Q: The target is fluoroacetyl-CoA thioesterase from Eubacteriales: MDFGIKEGIKNTMEFTVTHADTADAAGNKGINVLASPVMICWIEQTCLKAVLPLLPEGYDTVGTSFNFLHLAATPVGQKVRVEAELTEVVKGKMLTFEVKVYDEKGKICKGTHGRAVVNREQFFGNL

The starting antibody Fv, numbered sequentially along each chain, is: VH: EVKLEESGGGLVQPGRSMKLSCVASGFDFSKRYMNWVRQSPEKGLEWIAQIRSKSMDYETYYSDSVKGRFTISRDDSKSSVYLQMKNLRSEDMGIYYCTWRKERILNWGQGTSVTVSS VL: DVVMTQTPLSLPVSLGDQASISCRSSQSLEAFEGIDLLHWYLQKPGQSPKLLIHRASDRASGVPDRFSGSGSGTDFTLKISRVEAEDLGVYFCSQGVQFPPTFGGGTKLELK

A: All structures and binding changes here are predictions, not measurements.

Q: Light-chain Phe32, in CDR-L1, rests against the target's Val62, Thr64, Lys93, Met94, Ala116 and Val118. Would Phe32→Glu help or hurt?

A: Hurt, and badly, in the prediction. No reliable binding arrangement emerges, probably because this largely nonpolar patch accommodates a charge poorly.

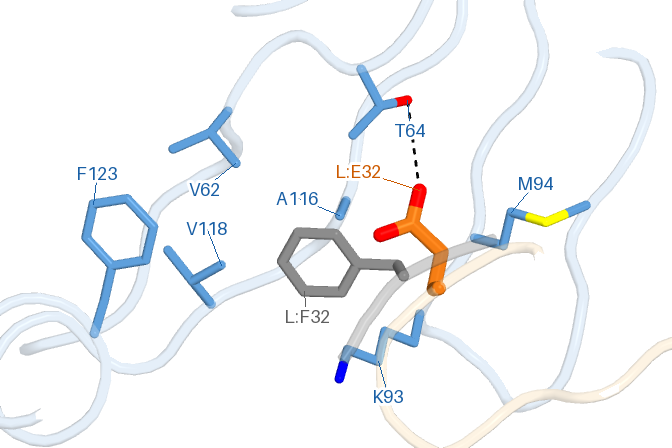
Light-chain Phe32→Glu near Val62, Met94 and Val118, with the old side chain gray, the new one orange and target residues blue. In every panel, a dashed line is a polar contact in that particular model; a bond that most other predictions lack is treated as absent in the text.

Q: Heavy-chain Ser55, in CDR-H2, hydrogen-bonds to the target's Glu98. What would you anticipate from Ser55→Lys?

A: A decline in predicted binding. Lysine gains a salt bridge to the target's Glu85 and a backbone hydrogen bond with Lys100, which apparently cannot make up for losing Glu98.

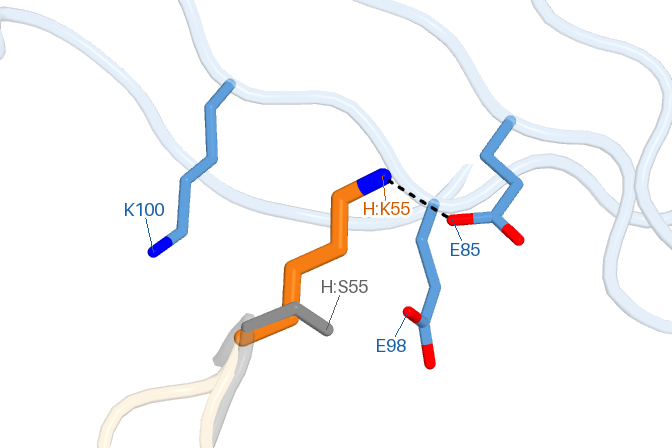
Heavy-chain Ser55→Lys beside the target's Glu85, Glu98 and Lys100.

Q: Does replacing that same serine through Ser55→Arg hurt binding?

A: No, predicted binding is essentially unchanged. Arginine bridges the target's Glu85 and Glu98 and contacts its Lys100, which also pairs with heavy-chain Asp57. Keeping a polar link to Glu98 may be what distinguishes it from lysine. Serine stays.

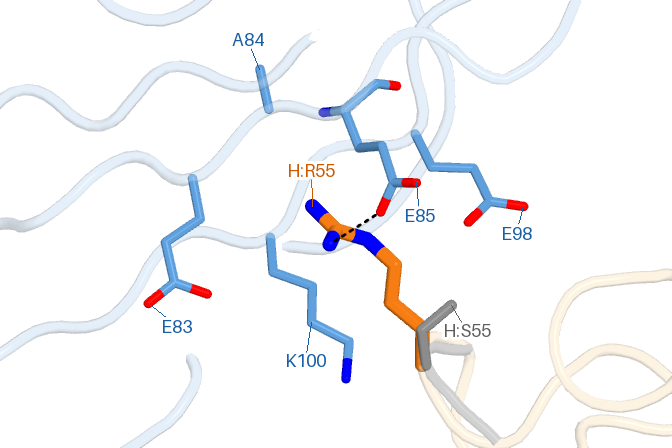
Heavy-chain Ser55→Arg beside the target's Glu85, Glu98 and Lys100.

Q: Does heavy-chain Ser55→Ile strengthen the hold?

A: No, predicted binding is far weaker, with no dependable placement. Isoleucine's side chain cannot hydrogen-bond to the target's Glu98, and its branching may crowd the loop.

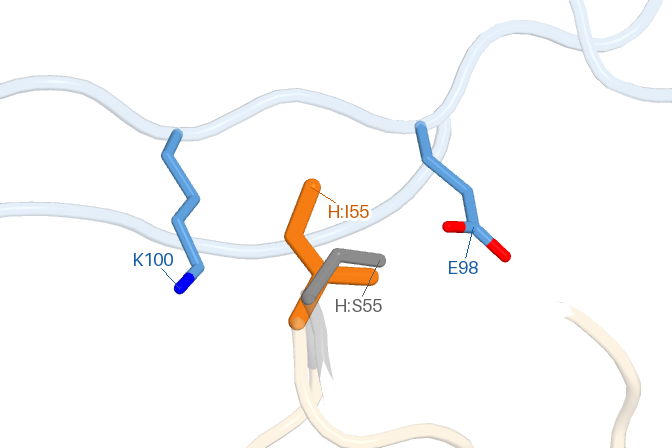
Heavy-chain Ser55→Ile beside the target's Glu98 and Lys100.

Q: Light-chain Ala31, in CDR-L1, touches the target's Met94. Is Ala31→Gly together with heavy-chain Ser55→Gln favourable?

A: It is predicted to be strongly unfavourable. The complex cannot be modelled with confidence, and this round alone cannot say which mutation is responsible.

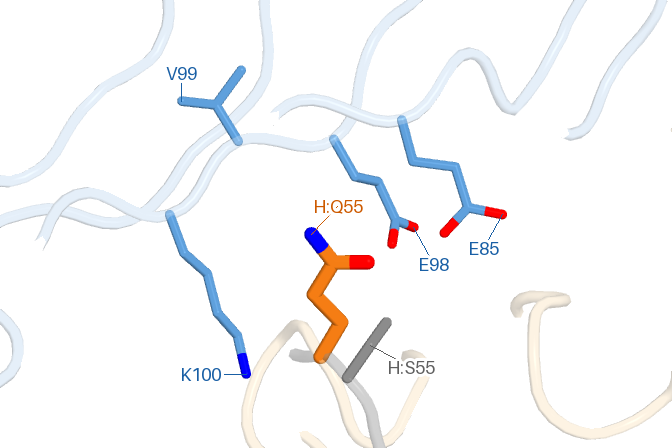
Heavy-chain Ser55→Gln near the target's Glu85, Glu98 and Lys100.

Q: Back at the patch around the target's Met94, what is the net effect of light-chain Phe32→Ile?

A: No net effect is predicted. Isoleucine keeps the target's Lys93, Met94 and Ala116, while light-chain Leu37 replaces Ile35 against Met94. Nonpolar character seems to matter more than the ring. The starting sequence remains the working design.

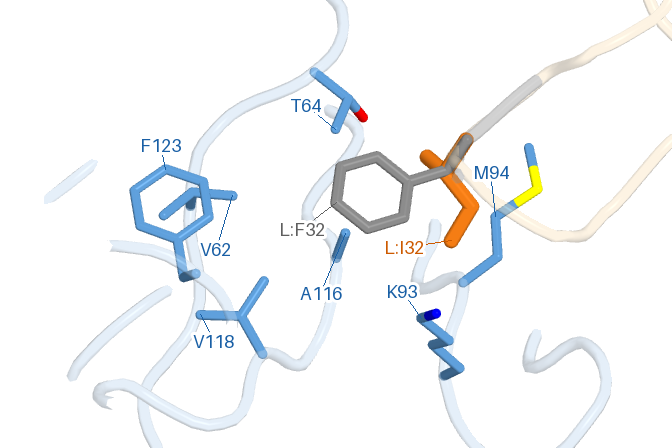
Light-chain Phe32→Ile near the target's Lys93, Met94 and Ala116.

Q: Heavy-chain Ser53, in CDR-H2, only grazes the target's Glu98. Would Ser53→Asn help or hurt?

A: Help, according to the prediction. Asparagine hydrogen-bonds to Glu98, presumably because its amide reaches further than serine's hydroxyl. It joins the working design.

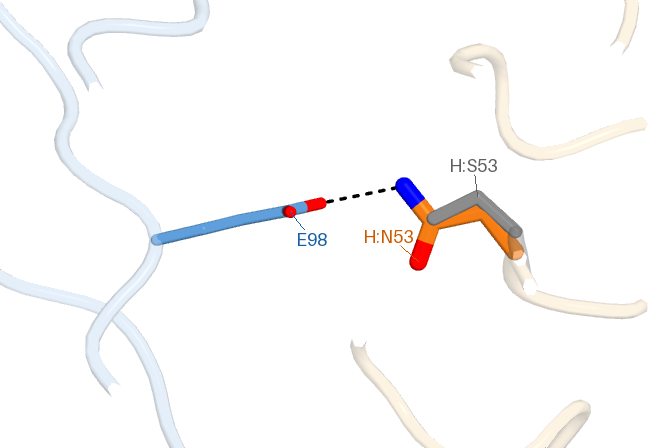
Heavy-chain Ser53→Asn beside the target's Glu98.

Q: Light-chain Arg55, in CDR-L2, lies against the target's Lys91, another positive residue. What would you anticipate from Arg55→Phe?

A: An improvement in predicted binding. The ring rests on the target's Val90 and Lys91, and light-chain Asp58 gains a salt bridge to Lys91. Exchanging repulsion for nonpolar contact is the likely benefit. Phe55 is kept.

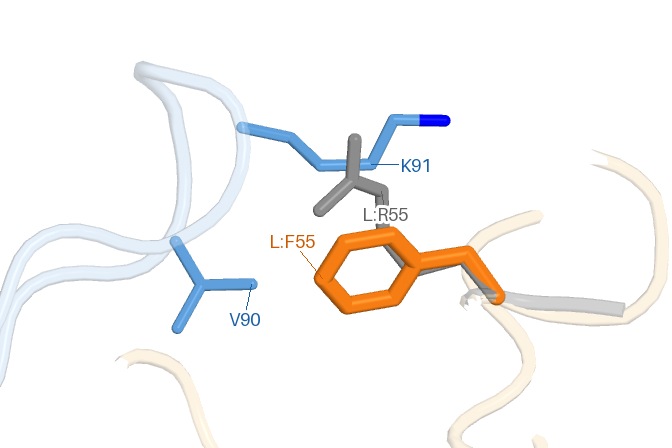
Light-chain Arg55→Phe beside the target's Val90 and Lys91.

Q: Heavy-chain Asn53 now bonds to the target's Glu98, and light-chain Phe55 covers its Val90 and Lys91. Does combining Asn53→Arg with Phe55→Tyr hurt?

A: No, computed binding hardly moves. Tyrosine keeps the ring's contacts. Arginine bridges the target's Glu85 and Glu98, but heavy-chain Lys31 loses Glu85, so gain and loss may cancel. Neither mutation is kept.

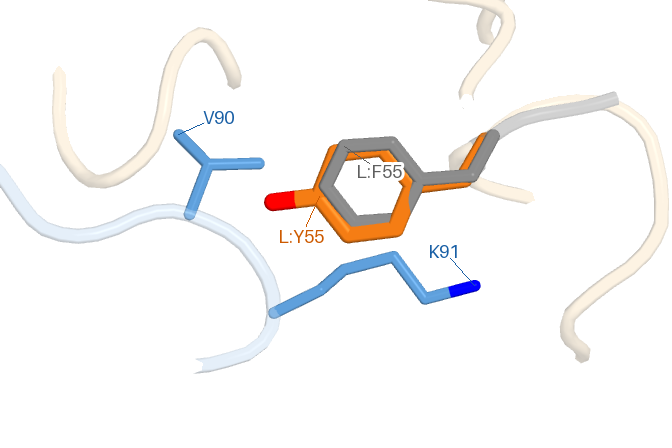
Light-chain Phe55→Tyr beside the target's Val90 and Lys91.

Q: Heavy-chain Arg101, in CDR-H3, forms a salt bridge with the target's Glu88. Does Arg101→His strengthen the hold?

A: No, predicted binding stays roughly where it was. Histidine scarcely reaches Glu88, but heavy-chain Arg104 also pairs with that glutamate and may suffice. Arg101 remains.

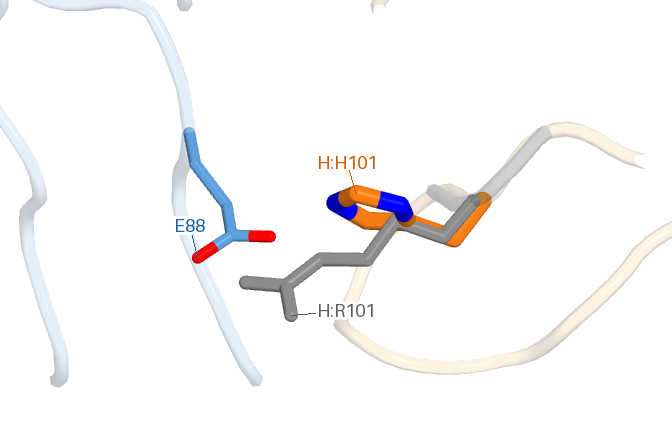
Heavy-chain Arg101→His beside the target's Glu88.

Q: Light-chain Val97, in CDR-L3, makes no lasting target contact. Is Val97→Leu favourable?

A: It is predicted to be neutral. Leucine finds no steady contact either, which probably explains the indifference. Valine stays.

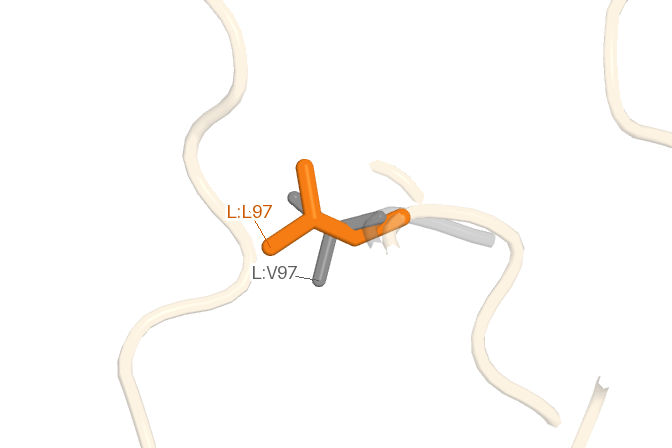
Light-chain Val97→Leu, with no target residue near enough to draw.

Q: Heavy-chain Asp57, in CDR-H2, bridges the target's Lys107 and Lys110, while light-chain Ala31 touches its Met94. What is the net effect of Asp57→Arg plus Ala31→Val?

A: A large predicted loss, with no trustworthy bound arrangement. Placing a positive charge by two lysines is the natural suspect, though valine could contribute.

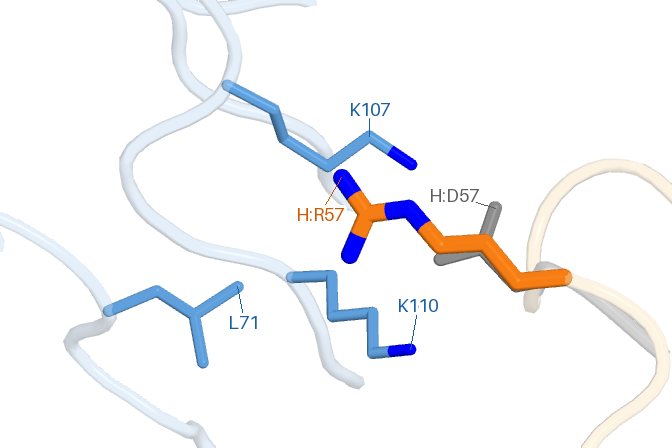
Heavy-chain Asp57→Arg, overlaid on the earlier design's pose, near the target's Lys107 and Lys110.

Q: Heavy-chain Ser55 still hydrogen-bonds to the target's Glu98. Would Ser55→Leu help or hurt?

A: It is expected to hurt. Leucine leans on the target's Glu98 and Lys100 without that hydrogen bond, again suggesting that this position needs a polar link to Glu98.

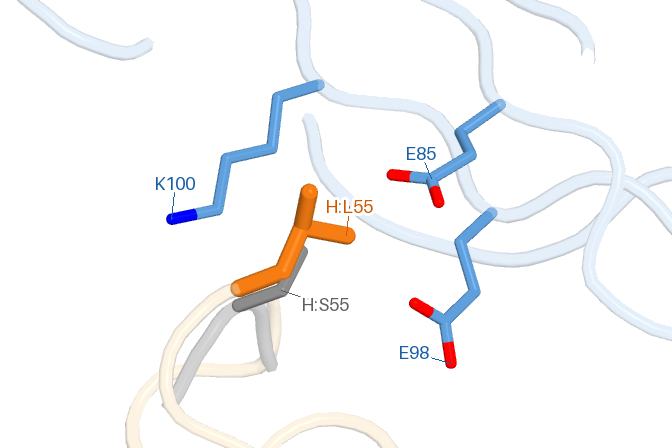
Heavy-chain Ser55→Leu beside the target's Glu98 and Lys100.

Q: Heavy-chain Arg32, in CDR-H1, pairs with the target's Glu7. Heavy-chain Glu59, in CDR-H2, lies against and pairs with its Lys110. What would you anticipate from Arg32→Lys plus Glu59→Asp?

A: An improvement in computed binding, so both enter the working design. Both salt bridges persist, though Asp59 no longer packs against Lys110. The contacts don't explain the gain, and neither mutation can be credited alone.

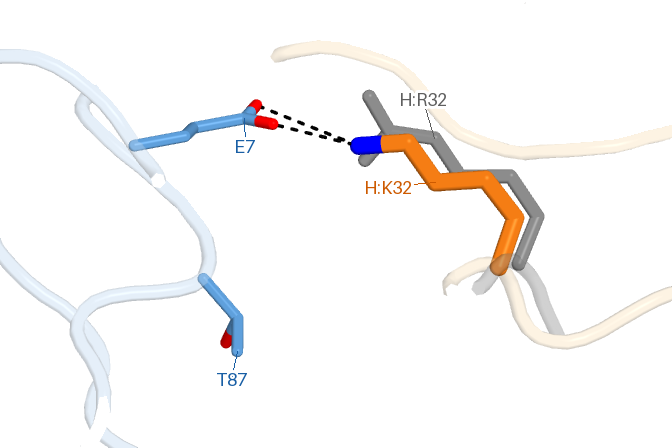
Heavy-chain Arg32→Lys near the target's Glu7 and Thr87.

Q: Does light-chain Ala31→Gly on its own, removing the methyl against the target's Met94, hurt?

A: No, predicted binding is about the same, although glycine only brushes Met94. This points to heavy-chain Ser55→Gln as the trouble in the earlier pair, albeit in a different background. Alanine stays.

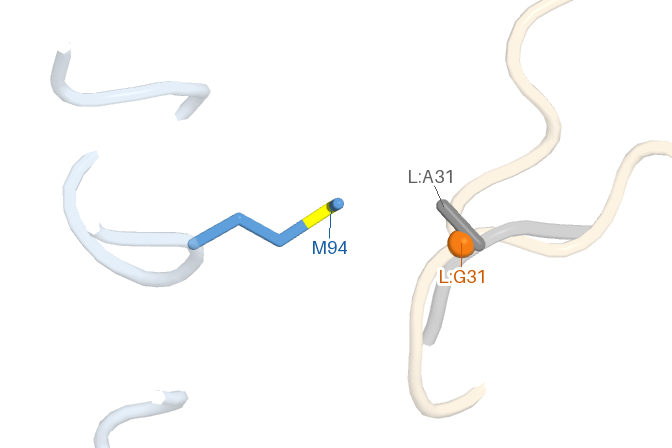
Light-chain Ala31→Gly beside the target's Met94.

Q: Heavy-chain Met56, in CDR-H2, rests on the target's Glu98 and Gly111, and light-chain Asp58, in CDR-L2, pairs with its Lys91. Does Met56→Gly plus Asp58→Glu strengthen the hold?

A: No, predicted binding is much weaker. Glu58 keeps the salt bridge, but Gly56 hardly contacts Glu98. Heavy-chain Asn53 and Ser55 lose their hydrogen bonds to Glu98, and Tyr33 its packing there. New links from heavy-chain Arg52 to Glu98, and from Ser55 and Asp57 to the target's Lys100, do not compensate. Methionine probably steadies this loop, though its removal isn't tested alone.

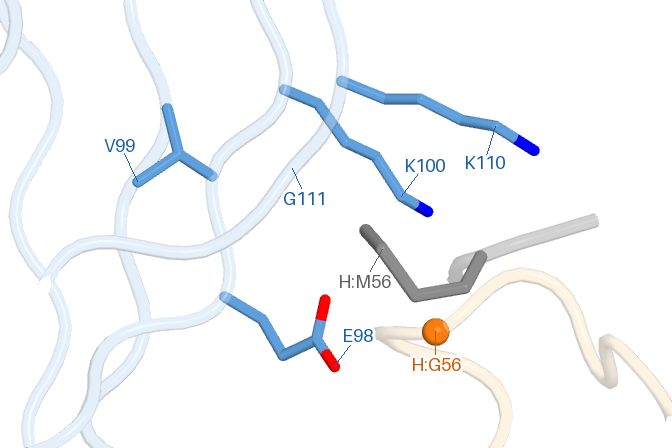
Heavy-chain Met56→Gly near the target's Glu98, Lys110 and Gly111.

Q: Which design comes out best?

A: The one carrying heavy-chain Arg32→Lys, Ser53→Asn and Glu59→Asp with light-chain Arg55→Phe. It is predicted to bind far better than the start, with a confidently modelled interface: VH: EVKLEESGGGLVQPGRSMKLSCVASGFDFSKKYMNWVRQSPEKGLEWIAQIRNKSMDYDTYYSDSVKGRFTISRDDSKSSVYLQMKNLRSEDMGIYYCTWRKERILNWGQGTSVTVSS VL: DVVMTQTPLSLPVSLGDQASISCRSSQSLEAFEGIDLLHWYLQKPGQSPKLLIHFASDRASGVPDRFSGSGSGTDFTLKISRVEAEDLGVYFCSQGVQFPPTFGGGTKLELK

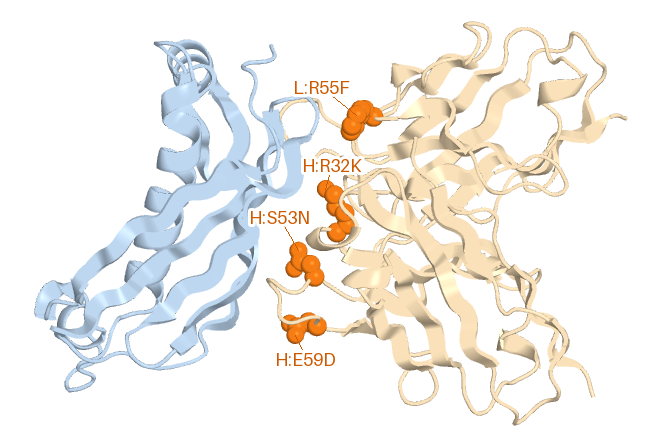
The whole final complex, with the target pale blue, the binder pale orange and side chains that differ from the start as orange spheres.

Q: What does this target want from a binder?

A: The predictions favour hydrogen-bond donors around the target's Glu98: heavy-chain Tyr33, Asn53 and Ser55, with Met56 packed alongside. At heavy-chain 55, only arginine matches serine.

They also favour complementary charges. Acidic heavy-chain Asp57 and Asp59 face the target's Lys107 and Lys110, while basic heavy-chain Lys31, Lys32 and Arg104 meet its Glu85, Glu7 and Glu88, respectively.

The light chain does best with a sizeable nonpolar residue at 32, on the patch around the target's Met94, and a ring at 55 over its Val90 and Lys91, with Asp58 pairing with that lysine.

Avoid glutamate at light-chain 32, nonpolar side chains at heavy-chain 55 and, probably, glycine at heavy-chain 56 or positive charges facing the target's Lys91, Lys107 and Lys110.